User: How does this starting minibinder sit on its target, an ethanolamine utilization protein from Eubacteriales?

Starting design: SIEEERERRRRDLIRRIENAKEFREFLKEDLKEMPGNAEQIEREIRITEASIIRLTRALKEVS

Target, possibly one domain of the protein: MDLEERDGALVITRLPVEQMGALALGLALSDQEAQVLRALLEGRKVKVLETGLEYKEYRKTAPLGVYQKFTSLERELREMGVCVVRNRHW

Model: The structures and binding effects here are all predicted, not measured. Two binder helices and their connecting loop lie against a surface rich in arginine and lysine. The first helix sets Asn19 and Phe23 beside target Arg78, the loop reaches target Leu64 and Tyr67, and the second helix meets target Arg75. Each mutant is made from and compared with the working design, the best so far.

User: Binder Glu44 hydrogen-bonds to target Ser72 and forms a salt bridge with Arg75. Does E44L tighten or loosen binding?

Model: The prediction is that it loosens it, and no reliable pose emerges. Leucine can make neither polar interaction, which probably explains the loss.

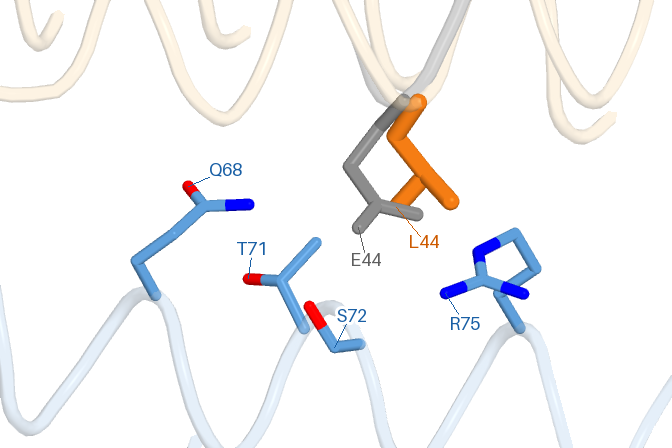
E44L overlaid on the earlier pose near target Ser72 and Arg75, with the old side chain gray, the new orange and target residues blue. Only one of the repeated predictions is pictured each time, with dashes for its possible hydrogen bonds; only those that persist from model to model count as bonds in the text.

User: Binder Phe23 rests against target Glu74, Arg75 and Arg78. Does F23N help, hurt or do neither?

Model: It is predicted to hurt, leaving the binder's placement uncertain. Asparagine is probably too small and polar to cover those side chains' hydrocarbon stems.

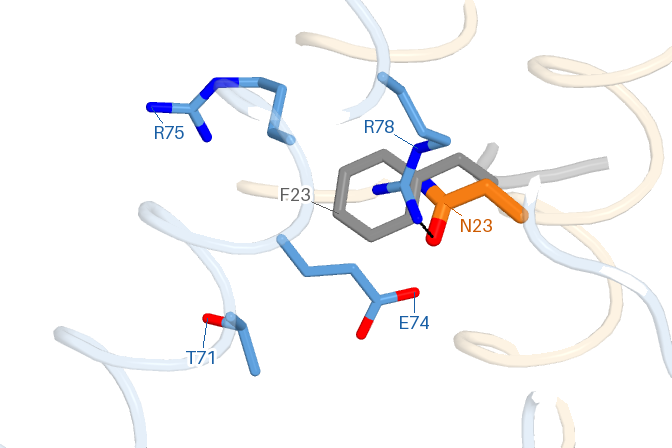
F23N beside target Glu74, Arg75 and Arg78.

User: Binder Asn19 hydrogen-bonds to target Arg78 and the backbone of Val82 and Val84, while binder Glu33 pairs with target Arg59. Tighter or looser after N19Y+E33D?

Model: Looser, as modelled, with no dependable pose. Tyrosine may disrupt the hydrogen bonds, and the shorter aspartate may reach Arg59 poorly. Either swap could be responsible.

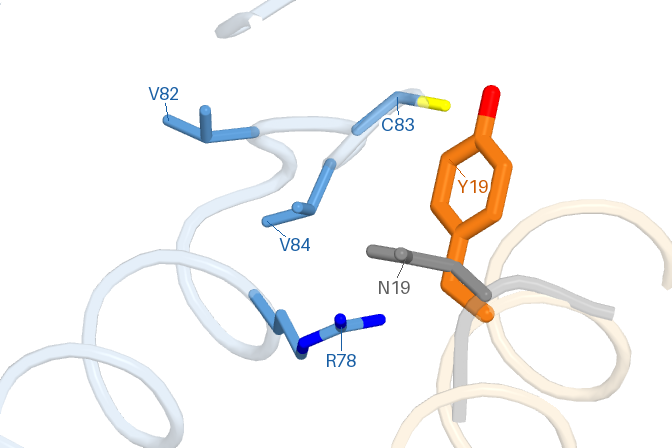
N19Y beside target Arg78, Val82 and Val84.

User: In the binder's loop, Asn37 touches target Leu64 and hydrogen-bonds to Gln68. Its second-helix Ile47 leans on target Arg75. Is N37S+I47V a better, worse or equivalent binder?

Model: A worse one, by prediction. Its contacts are unresolved, but both side chains shorten and may fall short of their partners.

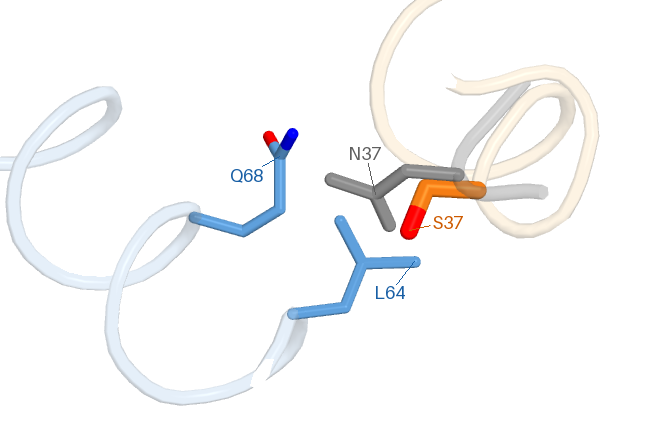
N37S near target Leu64 and Gln68.

User: N19S+E44S replaces the binder's polar links to target Arg78 and Arg75. Suppose I claim it beats the working design?

Model: I disagree; it is expected to bind worse. No pose is trustworthy. Serine can hydrogen-bond, but it is short and uncharged, so it probably cannot keep those links.

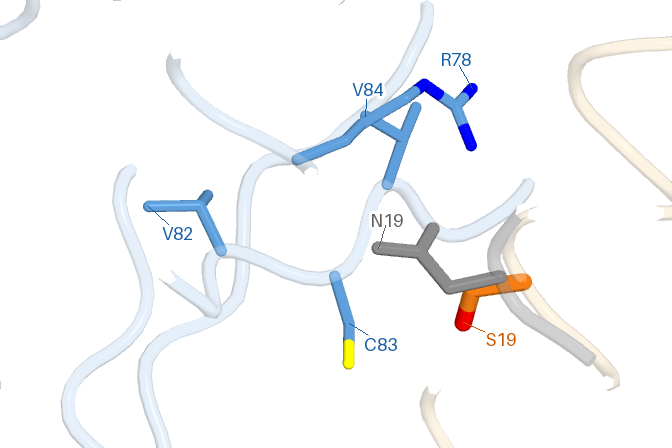
N19S overlaid on the earlier pose near target Arg78, Val82 and Val84.

User: How would the binder fare with F23E, giving up the ring against target Glu74, Arg75 and Arg78?

Model: Likely worse than the working design, with no settled placement predicted. A negative charge might seem to suit the arginines, but apparently it cannot replace the ring's packing.

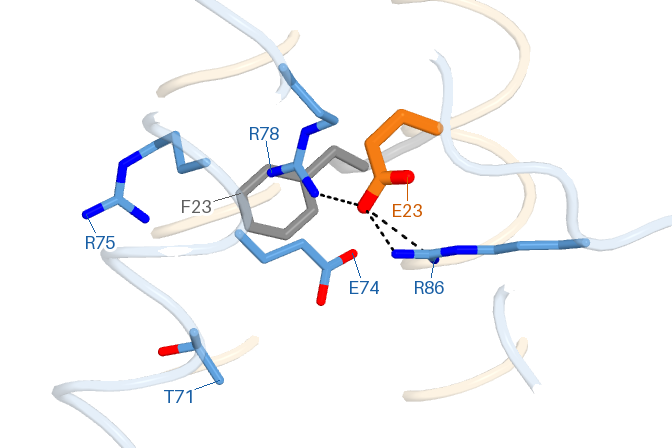
F23E among target Glu74, Arg75 and Arg78.

User: The binder's first-helix Phe26 touches target Lys56, and its second-helix Gln40 touches target Gln68. Is binding tightened or loosened with F26D+Q40F?

Model: Tightened, by the look of the prediction, so this becomes the working design. Asp26 forms salt bridges with target Arg78 and Arg86, and Phe40 lies against target Gln68 and Thr71. Together these may outweigh Asp26's closeness to acidic target Glu50 and some packing lost by binder Met34 and Glu44. Neither swap can be credited alone.

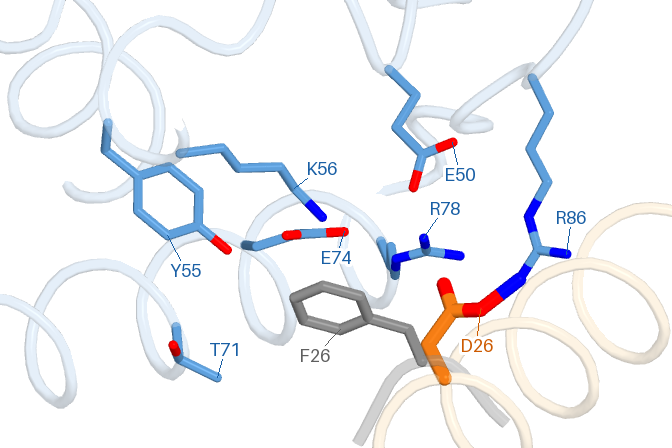
F26D near target Glu50, Lys56, Arg78 and Arg86.

User: F23D+N37Q changes the ring over target Arg75 and the loop's hydrogen bond to target Gln68. Helpful, harmful or neutral?

Model: Very harmful to computed binding, with no clear pose. Losing the ring is the likely cause, given the earlier swaps there, though the longer glutamine may contribute.

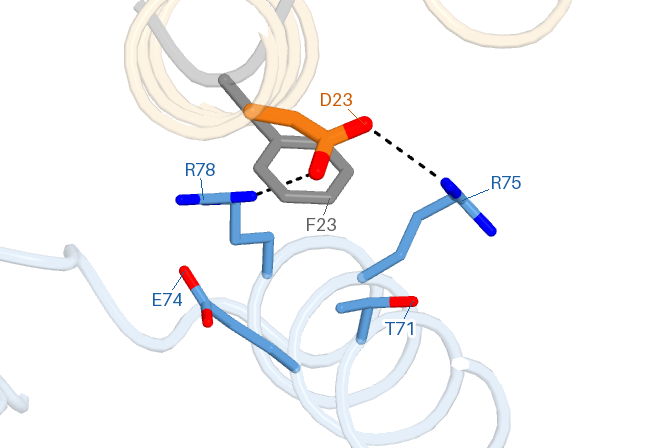
F23D beside target Glu74, Arg75 and Arg78.

User: F23W+S51K enlarges that ring and replaces the binder's second-helix Ser51, which only grazes target Glu79. Tighter or looser?

Model: Looser, in the model. Lys51 gains a salt bridge with Glu79, but Trp23 trades target Arg75 for Thr71. Binder Asn19 also loses its bond to target Val84, and binder Arg15 its packing. The bulkier ring may displace the first helix.

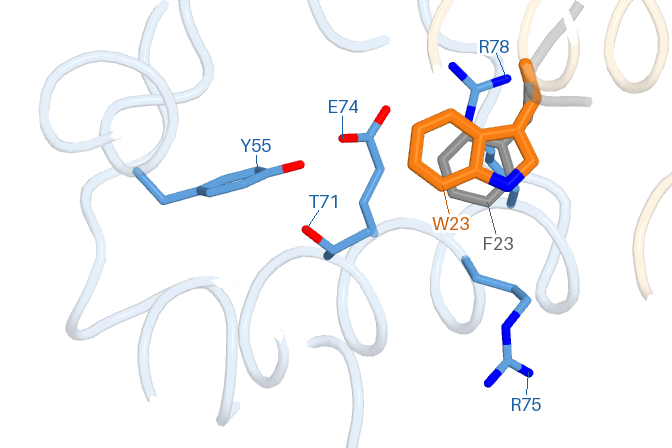
F23W among target Thr71, Glu74, Arg75 and Arg78.

User: Evaluate S51F alone, at that glancing contact with target Glu79. Better, worse or equivalent?

Model: A better predicted binder, and the swap is kept. Phe51 settles against Glu79, probably covering its hydrocarbon stem as serine cannot. Binder Glu44 also regains its packing against target Ser72.

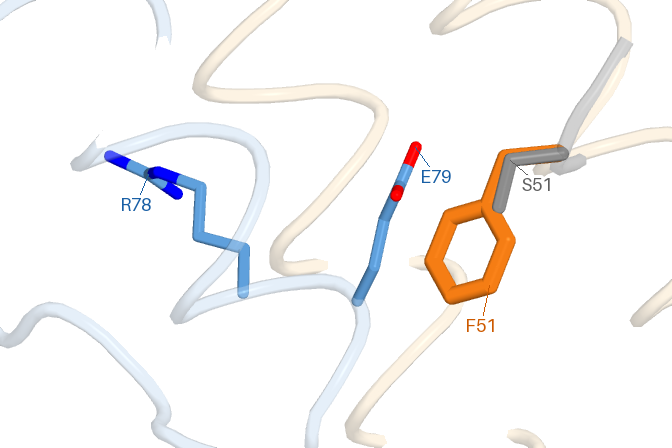
S51F beside target Arg78 and Glu79.

User: N19F+F23D replaces both the amide bonded to target Arg78 and the ring resting against it. Would you agree that it improves binding?

Model: No, it is predicted to bind far worse, and its position is uncertain. Phenylalanine lacks the amide's hydrogen bonds and aspartate lacks the ring's surface, so both may cost something.

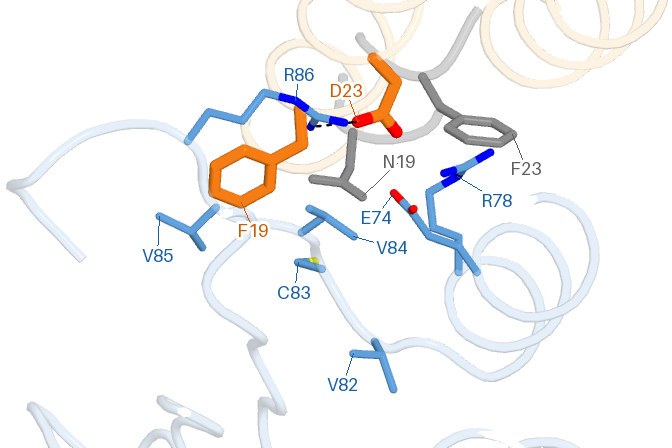
N19F+F23D near target Glu74, Arg78, Cys83 and Val84.

User: Binder Asn19 bonds to target Arg78 and Val84, and binder Asp26 now pairs with target Arg86. How would N19M+D26W fare?

Model: Far worse than the working design, as computed. There is no reliable pose to inspect, but two hydrophobic replacements plausibly leave those polar partners unsatisfied.

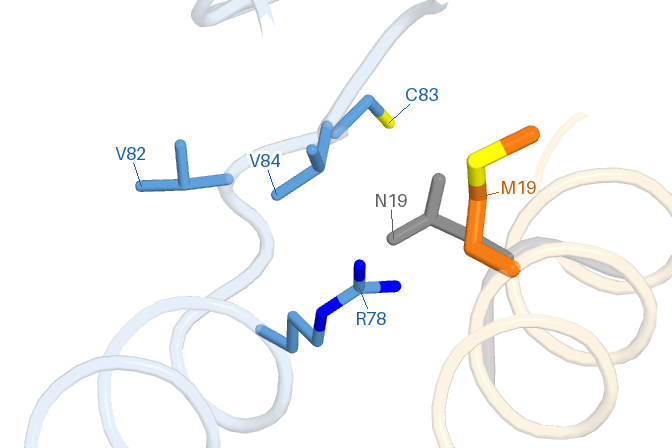
N19M near target Arg78, Cys83 and Val84.

User: The binder's first-helix Arg15 touches target Cys83 and the like-charged Lys45. Its second-helix Ile41 makes no lasting contact. Does R15E+I41T tighten or loosen binding?

Model: It tightens predicted binding greatly, and both swaps carry forward. Glu15 forms salt bridges with target Lys45 and Lys47, and binder Asp12 also pairs with Lys45. Thr41 merely brushes target Gln68. Turning repulsion into attraction is the likeliest reason, though no mutant separates the swaps.

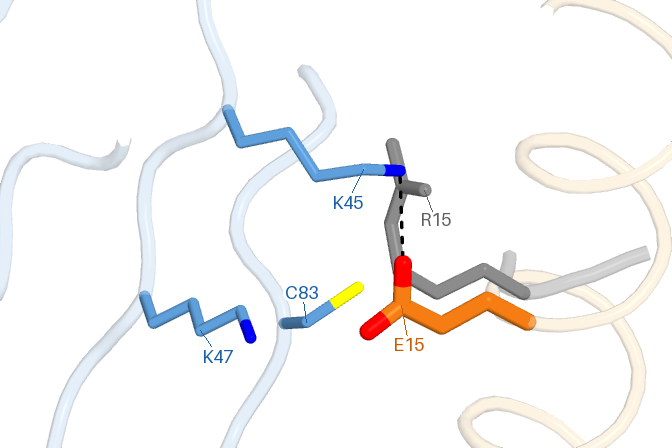
R15E beside target Lys45, Lys47 and Cys83.

User: The binder's loop Met34 now nestles against target Arg59, Leu64 and Tyr67, and its Phe51 against target Glu79. Does M34W+F51A help or hurt?

Model: It hurts modelled binding badly. Trp34 keeps the same partners, but Ala51 loses contact, and binder Arg16 loses its hydrogen bond to the Glu79 backbone. That fits the earlier benefit of Phe51, although tryptophan's bulk may also matter.

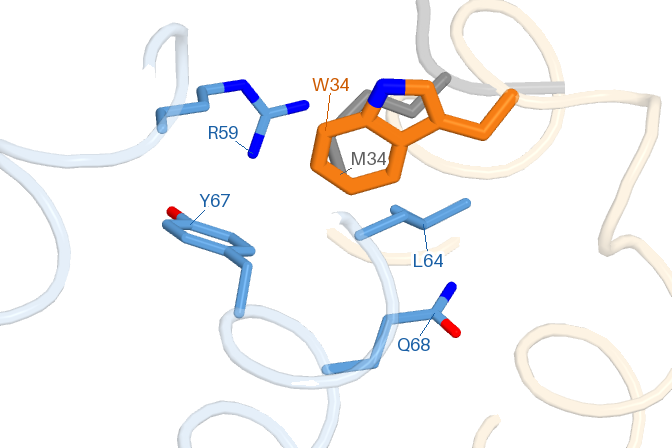
M34W among target Arg59, Leu64 and Tyr67.

User: The binder's first-helix Glu22 skims target Val84 and Arg86, while its Phe40 covers target Gln68, Thr71 and Ser72. Tighter or looser after E22I+F40W?

Model: Looser, by prediction. Ile22 hardly reaches Arg86, and Trp40 retains only Gln68. The larger ring may fit less well, and removing an acid near Arg86 could add to the loss.

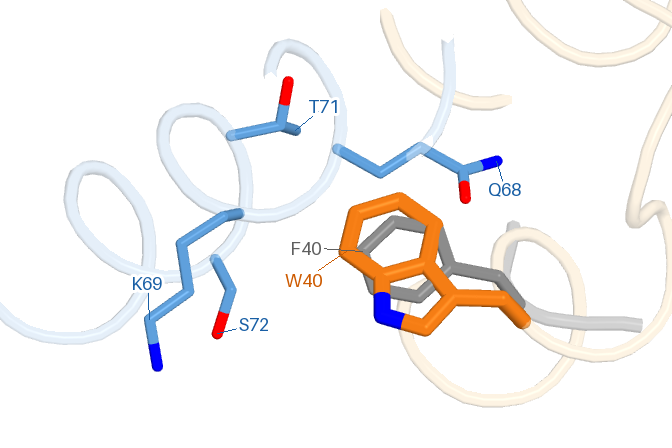
F40W near target Gln68, Thr71 and Ser72.

User: E22S+M34R changes that same glutamate and the methionine against target Arg59, Leu64 and Tyr67. Better, worse or equivalent?

Model: A far worse binder, as predicted. Ser22 hydrogen-bonds to target Arg86 and Arg34 to the backbone of target Arg59, but the methionine's packing disappears. A positive charge probably suits this partly hydrophobic patch beside an arginine poorly, though the swaps are not separated.

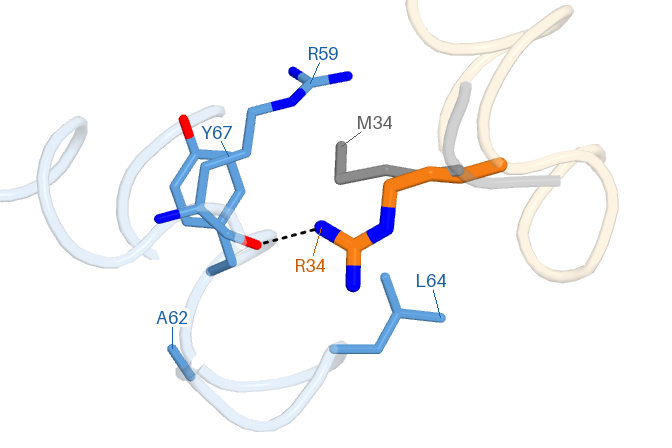
M34R near target Arg59, Leu64 and Tyr67.

User: Which design comes out best overall?

Model: The one carrying R15E+F26D+Q40F+I41T+S51F. It is predicted to bind far better than the start, with a confidently modelled interface.

Its sequence: SIEEERERRRRDLIERIENAKEFREDLKEDLKEMPGNAEFTEREIRITEAFIIRLTRALKEVS

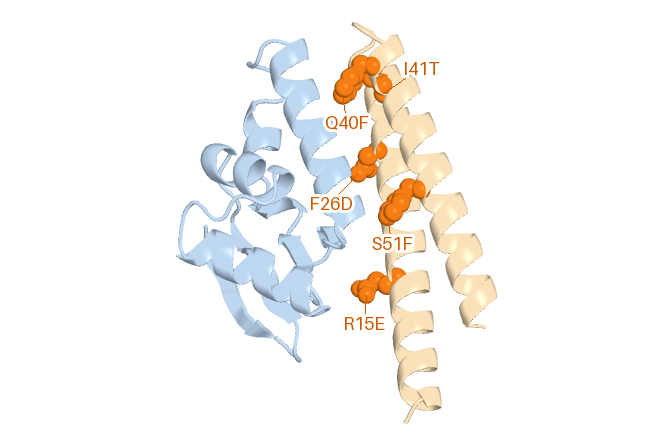
The final complex, with the target pale blue, the binder pale orange and side chains that differ from the start as orange spheres.

User: What does this target want from a binder?

Model: The predictions favor a central pair on the binder: Asn19, hydrogen-bonding to target Arg78 and the Val84 backbone, and Phe23, covering target Glu74, Arg75 and Arg78. Around them, they favor acids facing the target's basic residues: Asp12 and Glu15 at Lys45, Glu15 also at Lys47, Asp26 at Arg86, Asp30 and Glu33 at Arg59, and Glu44 at Arg75. Binder Met34, Phe40, Ile47 and Phe51 supply hydrophobic packing, while Asn37 bonds to target Gln68.

They disfavor small polar or acidic residues at binder position 23 and leucine at 44. Less certainly, because the evidence comes from paired swaps, they argue against replacing Asn19, placing a positive charge at 15 or 34, shrinking Phe51, or introducing tryptophan at 23, 26, 34 or 40.